The binder covers a mostly helical surface of TcsR, an RNA polymerase sigma factor from Paeniclostridium sordellii, where a strip of hydrophobic side chains runs between acidic ones. The starting design is a 71-residue minibinder that lays two helices along it.

Target sequence: MSNLYESIRKYKCGYIEEILNILDMFDPLLNKFQRNSCYEDMKSELSLFMFNLIDNFPLEKDCFKEDKFIINYIYKSLKNKFIQVNKLHQKVKSYETNIDIIWVNNCDYANLLSTVIFEDIIKDLTQNEKNILRKIYLHGLRESEISRELNISRQAVNKTHLRALEKLKN

Starting binder sequence: PTELERAQAAMLASLAQVFPYAKRFGEMRARGDDPRDIRAIFLLGKDQLPETQRMFREVKRLEREEARRNN

Folding the sequences together gives this model.
């Protein structure tokens, strides 16, 4: 089949790193949306939206066996989201009689705060929950490997993992 | 473990930091949750993703290097 179809299929089968392949394919488009927005976080907004878009992608439809239809669907979805987000964050100095594009210089916040952000996200979880999440998400261990390391059942690892994720939703 | 395997593990660990709040962000948006809560999750995720993407590109570079050596 097609490269984009296969990337989405693999993502849905558990190869979660495929989302990064897909994001790379659309990076020029995402940059274009950012350049045409007053909202400094537009690219980040659309990039995080892509996770949900791909997760819910209706891959079963026959038309999506061809990459061109997948590309068009993603493009239209991103464009609609761009318009929605841009309206929420647009600053208007004058009435819309002419199209004016306001460039906002991006301030580079240290994107090296990723570990701090992870620890902040999990800070209110129990120590066991934090340990499980670190092993899964920072160290890349499977639940079976964690089970062996901690001498607890795989079911106990899974229950702790799911409980932690549920707490993070709230 | 090879250099490539270590880079893959590091990249996946970095993605694992983004994944829970990217998914939660999307779910909260779909439910129509409180905009303040949605923004809090967004802020936690927005800075991590570029680092994850940088690591992914390094993995791809190492994959190309290994392919050249093996033909």
């Amino acid at each position: 089949m097609s490269n984009l179809y296969e990337s989405i299929r693999k993502y849905k089968c558990g190869y979660i790193e495929e989302i990064l392949n897909i994001l790379d394919m659309f990076d020029p488009l995402l940059n274009k949306f950012q350049r045409n927005s007053c909202y400094e976080d537009m690219k980040s907004e659309l990039s995080l939206f892509m996770f949900n878009l791909i997760d819910n992608f209706p891959l079963e439809k026959d038309c999506f066996k061809e990459d061109k239809f997948i590309i068009n669907y993603i493009y239209k979805s991103l464009k609609n989201k761009f318009i929605q987000v841009n309206k929420l964050h647009q600053k208007v100095k004058s009435y819309e009689t002419n199209i004016d594009i306001i460039w906002v210089n991006n301030c580079d916040y240290a994107n090296l705060l990723s570990t701090v952000i992870f620890e902040d996200i999990i800070k209110d979880l129990t120590q066991n929950e934090k340990n499980i999440l670190r092993k899964i998400y920072l160290h890349g261990l499977r639940e079976s490997e964690i089970s062996r390391e901690l001498n607890i059942s795989r079911q106990a690892v899974n229950k702790t993992h799911l409980r932690a994720l549920e707490k993070l939703k709230n | 473990p090879t250099e490539l395997e270590r880079a893959q593990a590091a990249m996946l660990a970095s993605l694992a930091q983004v994944f829970p709040y990217a998914k939660r962000f999307g779910e909260m948006r779909a439910r129509g949750d409180d905009p303040r809560d949605i923004r809090a999750i967004f802020l936690l995720g927005k800075d991590q993703l570029p680092e994850t993407q940088r690591m992914f590109r390094e993995v791809k570079r190492l994959e190309r290097e290994e392919a050249r050596r093996n033909n």

All structures and outcomes here are computed predictions, and none comes from an assay. Substitutions are in the binder, and each variant is compared with the reference, the best design so far.

## Variant 1

What is the binding outcome of K23Q with E27N?

Result: A large predicted reduction. In the binder's first helix, Lys23 forms a salt bridge with target Asp55, while Glu27 has no steady partner. Glutamine cannot supply that charge, but the variant has no reliable docked structure, so the cause is uncertain. The starting design remains the reference.

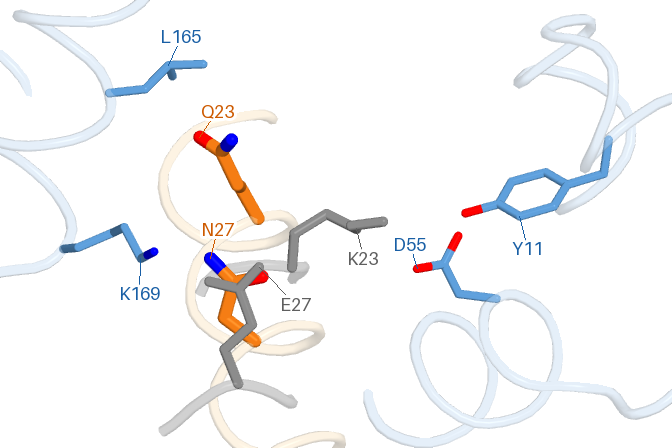
K23Q and E27N laid onto the reference pose near target Tyr11, Asp55 and Lys169, with old side chains gray, new ones orange and target residues blue. Each close-up shows one of several predicted models, with close polar atoms joined by dashes; a bond that most other predictions lack is treated as absent in the text.

## Variant 2

What would you expect K46M with R57K to do to binding?

Result: Probably weaken it greatly. In the binder's second helix, Lys46 pairs with target Asp41 and Arg57 with target Asp24. Methionine removes one charge and lysine shortens the other's reach. Either could matter, as no dependable pose emerges. Neither is kept.

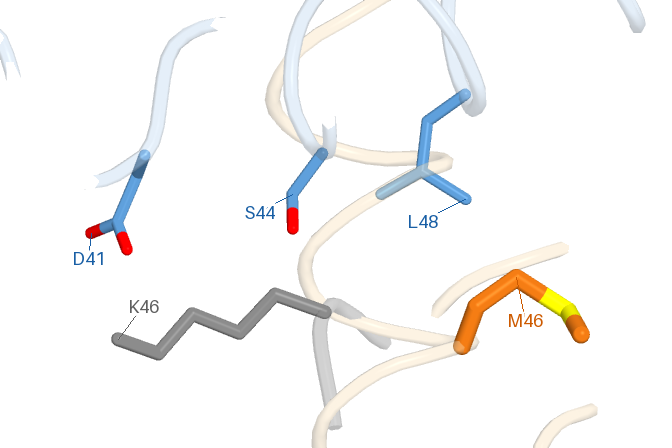
K46M laid onto the reference pose beside target Asp41, Ser44 and Leu48.

## Variant 3

Would you expect M11F to destabilise the complex?

Result: Yes, it is predicted to be strongly destabilised. Binder Met11 rests against target Glu17 and Leu20. A rigid ring may fit poorly where flexible methionine lies, though the model cannot place this variant with confidence. Met11 stays.

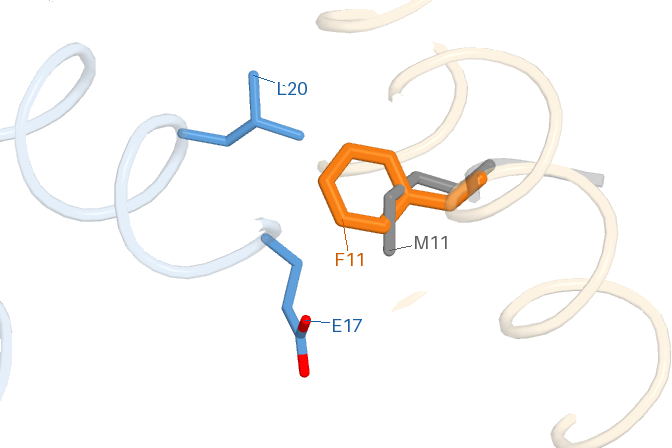
M11F laid onto the reference pose beside target Glu17 and Leu20.

## Variant 4

Do R29I and L44A make the binder stickier?

Result: No, far less sticky in the prediction. Binder Arg29 pairs with target Glu45, close to the like charge of target Lys81, and binder Leu44 makes no lasting target contact. Isoleucine may suit that polar spot badly, or alanine may loosen the binder's fold. Without a trustworthy pose the question stays open, and both are dropped.

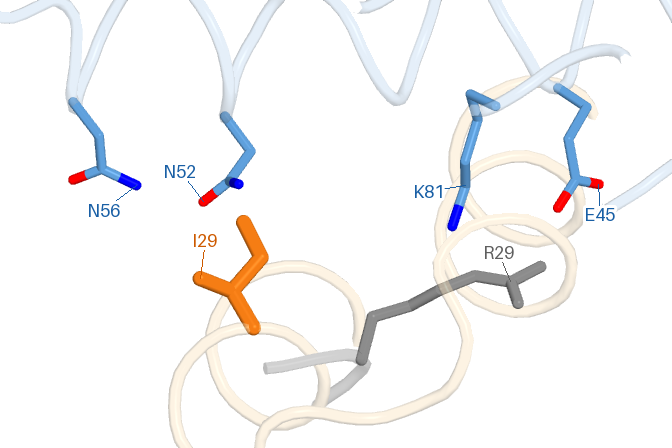
R29I laid onto the reference pose near target Glu45, Asn52 and Lys81.

## Variant 5

Would A13K with K23M make binding worse or better?

Result: Much worse, as modelled. Binder Ala13 has no steady target contact, while methionine at 23 cannot keep the salt bridge to target Asp55. An uncharged residue there again accompanies uncertain docking, but again alongside a second change. The reference stands.

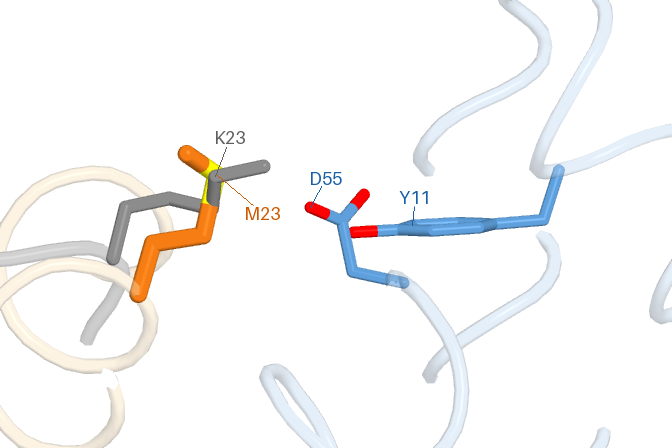
K23M laid onto the reference pose near target Tyr11 and Asp55.

## Variant 6

Is P20Y with R24Y affinity-enhancing, affinity-reducing or neutral?

Result: Strongly affinity-reducing, by prediction. Neither Pro20 nor Arg24 of the binder consistently touches the target, and the double tyrosine variant finds no convincing pose. The contacts do not explain the loss. Both are discarded.

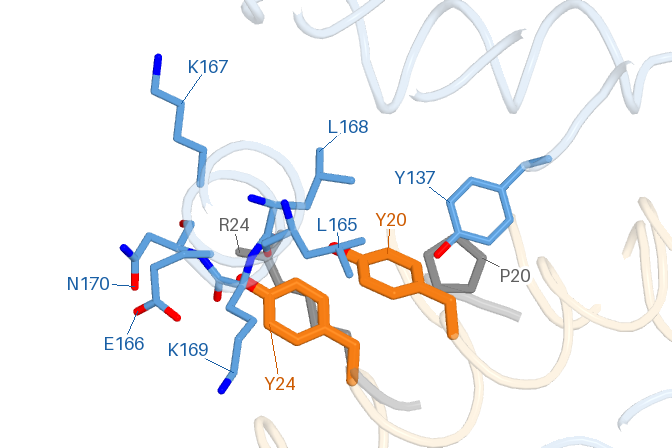
P20Y and R24Y laid onto the reference pose near target Tyr137 and Leu165 through Asn170.

## Variant 7

What is the binding outcome of A13D with E27K?

Result: A large computed reduction. Binder Ala13 and Glu27 both lack stable target partners, and the variant's placement is unresolved. Adding one charge and reversing another might act indirectly, but no contact shows how. Neither carries forward.

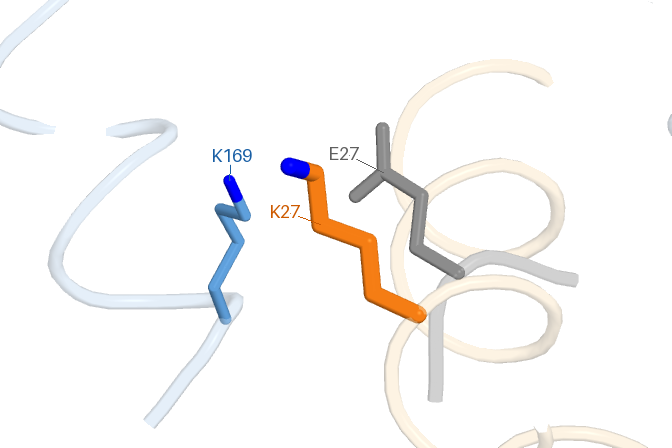
E27K laid onto the reference pose near target Lys169.

## Variant 8

What would you expect from A16L with F42Y?

Result: Probably much weaker binding. Binder Ala16 has no regular target contact, but Phe42 nestles among target Asp41, Ser44, Glu45 and Leu48. An added hydroxyl could crowd that site, although no reliable pose supports the inference. The reference is unchanged.

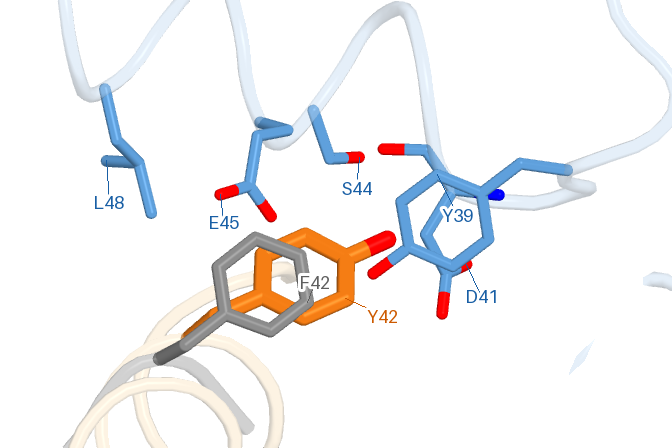
F42Y laid onto the reference pose among target Tyr39, Asp41, Ser44, Glu45 and Leu48.

## Variant 9

Would K23R with F56N destabilise the complex?

Result: No, it is predicted to be greatly stabilised. Binder Phe56 lies across target Leu20, Asn21 and Asp24, whereas the smaller Asn56 contacts only Leu20. Arg23 merely grazes target Asn52, giving up lysine's bridge to Asp55. Binder Arg57 also loses target Asp24, and binder Phe25 shifts from target Leu48 to Glu45.

These mostly lost contacts do not explain the gain, though asparagine may suit the partly polar site better than a bulky ring. This variant becomes the reference.

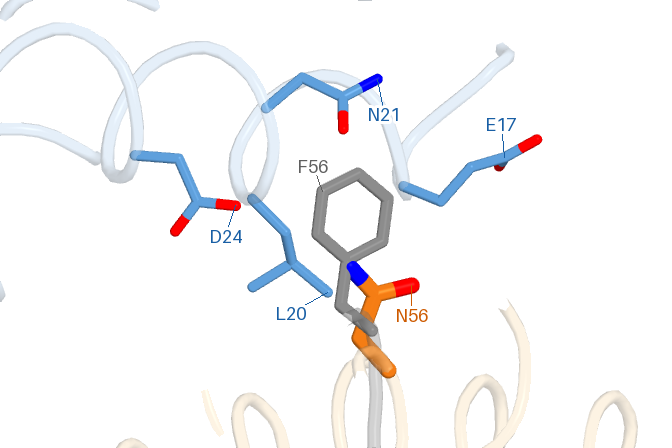
F56N beside target Glu17, Leu20, Asn21 and Asp24.

## Variant 10

Does F19R make the binder stickier?

Result: Yes, predicted to be stickier. Binder Phe19 packs against target Tyr11, Ile16 and Phe51. Arg19 keeps the Phe51 contact and adds a salt bridge to target Asp55, which binder Arg23 now also reaches. Arginine plausibly suits this boundary because its stem can lie on a ring while its tip meets an acid. F19R joins the reference.

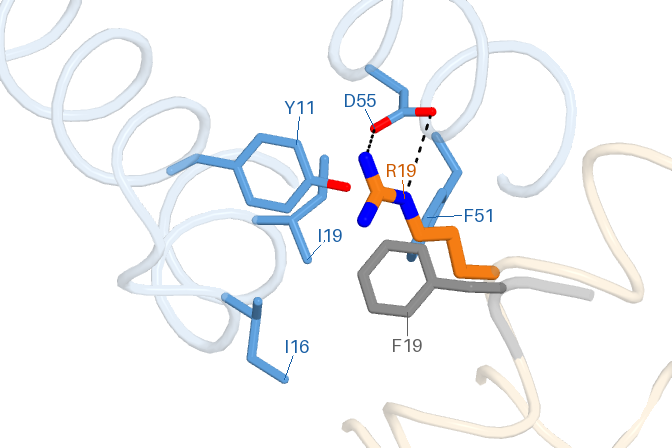
F19R among target Tyr11, Ile16, Ile19, Phe51 and Asp55.

## Variant 11

Would L12W with Q53I make binding worse or better?

Result: Worse, as computed. Binder Leu12 touches target Ile16, and tryptophan adds Glu17. Binder Gln53 only brushes the target, while isoleucine packs against target Leu23. Despite these and other new contacts, binder Arg19 loses its bridge to target Asp55 and binder Val18 leaves target Phe51. Local packing may come at the expense of the wider fit. Neither is kept.

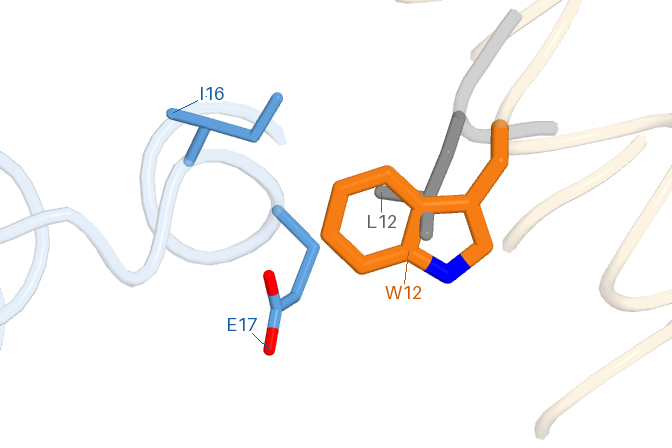
L12W beside target Ile16 and Glu17.

## Variant 12

Is R29Q with Q53R affinity-enhancing, affinity-reducing or neutral?

Result: Affinity-enhancing, by prediction. Binder Gln29 trades arginine's salt bridge for hydrogen bonds to both target Glu45 and Lys81, removing a likely repulsion. Binder Arg53, replacing a barely engaged glutamine, packs against target Leu23 and pairs with Asp24 and Asp27, though it nears target Lys43. Either could account for the gain, and both enter the reference.

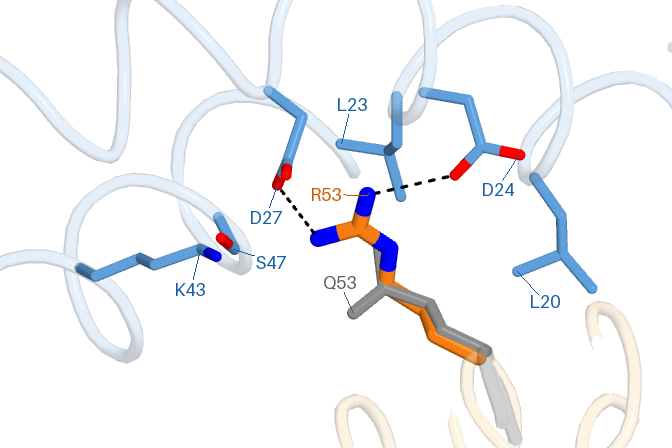
Q53R among target Leu20, Leu23, Asp24, Asp27, Lys43 and Ser47.

## Variant 13

What is the binding outcome of P20E with F25L?

Result: A predicted improvement. Binder Phe25 touches target Glu45 and Leu48, while Leu25 keeps only Leu48. Binder Ala22 now also reaches Leu48, and binder Arg19 hydrogen-bonds to target Tyr11, although a few packing contacts disappear. Position 20 has no steady partner before or after, but replacing proline may favor the helix. Both carry forward.

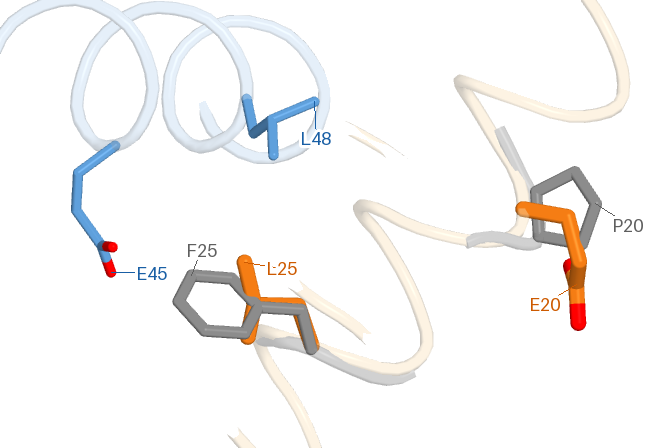
P20E and F25L, shown with target Glu45 and Leu48.

## Variant 14

What would you expect K46M with R53M to do to binding?

Result: Probably weaken it greatly. Binder Met46 touches target Asp41, Ser44 and Glu45, and Met53 touches target Leu20, Leu23 and Asp24. However, the salt bridges to Asp41 and Asp24 are gone, and binder Ala22 and Leu25 lose target Leu48. Extra packing seems a poor substitute for charge beside these acids. The reference stands.

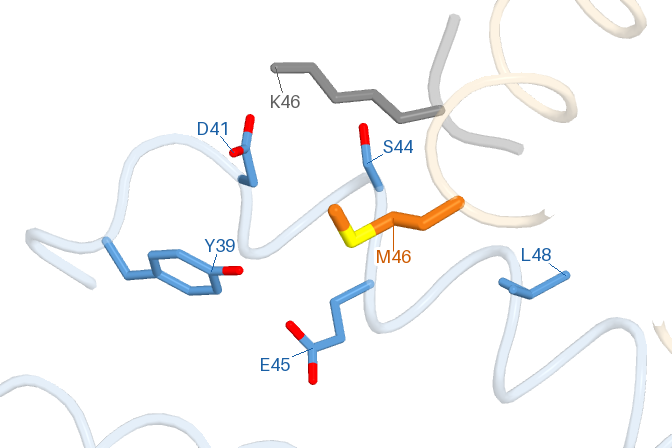
K46M among target Tyr39, Asp41, Ser44, Glu45 and Leu48.

## Variant 15

Would R19F with N56F destabilise the complex?

Result: Yes, the prediction is a large loss of stability. Both starting phenylalanines return. Binder Phe19 packs against target Tyr11, Ile19 and Phe51, but lacks arginine's hydrogen bond to Tyr11 and bridge to Asp55. Binder Phe56 spreads beyond target Leu20 to Glu17 and Asn21. The loss fits the earlier gain from F19R, though the share due to position 56 is unknown. Neither is kept.

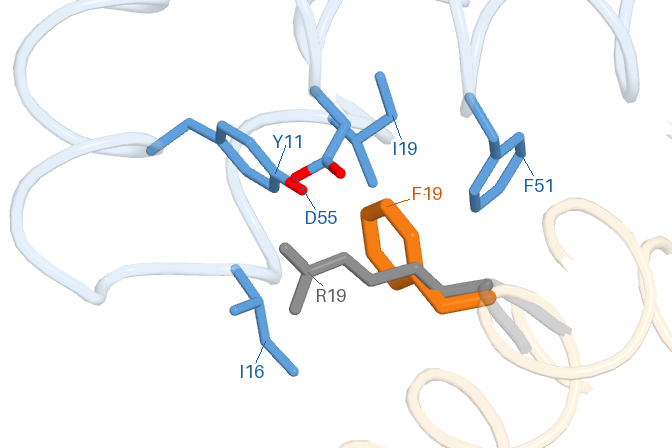
R19F among target Tyr11, Ile16, Ile19, Phe51 and Asp55.

## Variant 16

Do A16L and R19K make the binder stickier?

Result: No, about equally sticky as modelled. Binder Lys19 preserves the contacts with target Phe51 and Asp55 but loses Tyr11. Binder Leu16 packs against target Ile16, which alanine hardly reaches. Lysine may be sufficient, or the two effects may cancel. The reference is retained.

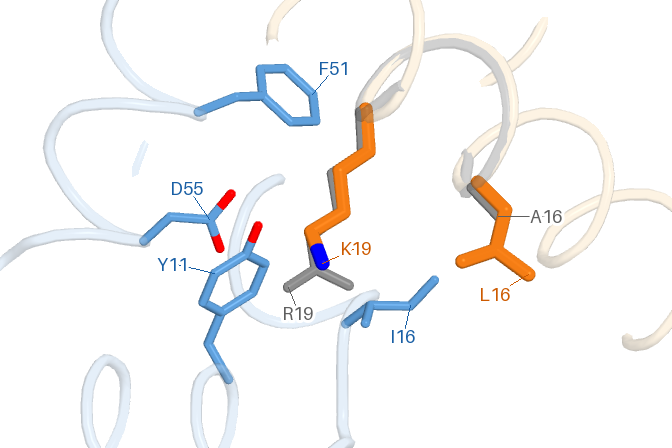
A16L and R19K near target Tyr11, Ile16, Phe51 and Asp55.

## What does this target want from a binder?

The best design is variant 13, carrying F19R, P20E, K23R, F25L, R29Q, Q53R and N56 in place of the starting Phe56 (F56N). It is predicted to bind far better than the start, with a confidently modelled interface.

Final binder sequence: PTELERAQAAMLASLAQVREYARRLGEMQARGDDPRDIRAIFLLGKDQLPETRRMNREVKRLEREEARRNN

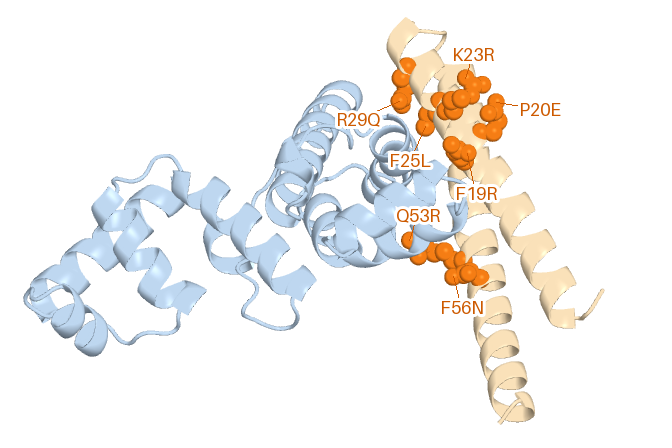
The final complex, with the target pale blue, the binder pale orange and side chains that differ from the start as orange spheres.

The predictions favor a hydrophobic centre. Binder Leu15, Val18, Ala22 and Leu49 gather on target Phe51, with Leu15 also covering target Ile16, Ile19 and Leu20. Binder Ala22, Leu25 and Phe42 cover target Leu48.

Around that centre, they favor long, positive side chains at binder positions 19, 46 and 53, facing target Asp55, Asp41 and Asp24 respectively, with binder Arg39 also reaching Asp41. A neutral amide fits at 29, between target Glu45 and Lys81, and a small polar residue at 56. Only the preference at 19 rests on an improving single substitution, while the others are inferred from pairs.

They disfavor phenylalanine at binder positions 11 and 19 and, less certainly, uncharged residues at 23 and hydrophobic ones at 29, 46 and 53. On this surface, matching the charged rim appears to count for more than adding bulk.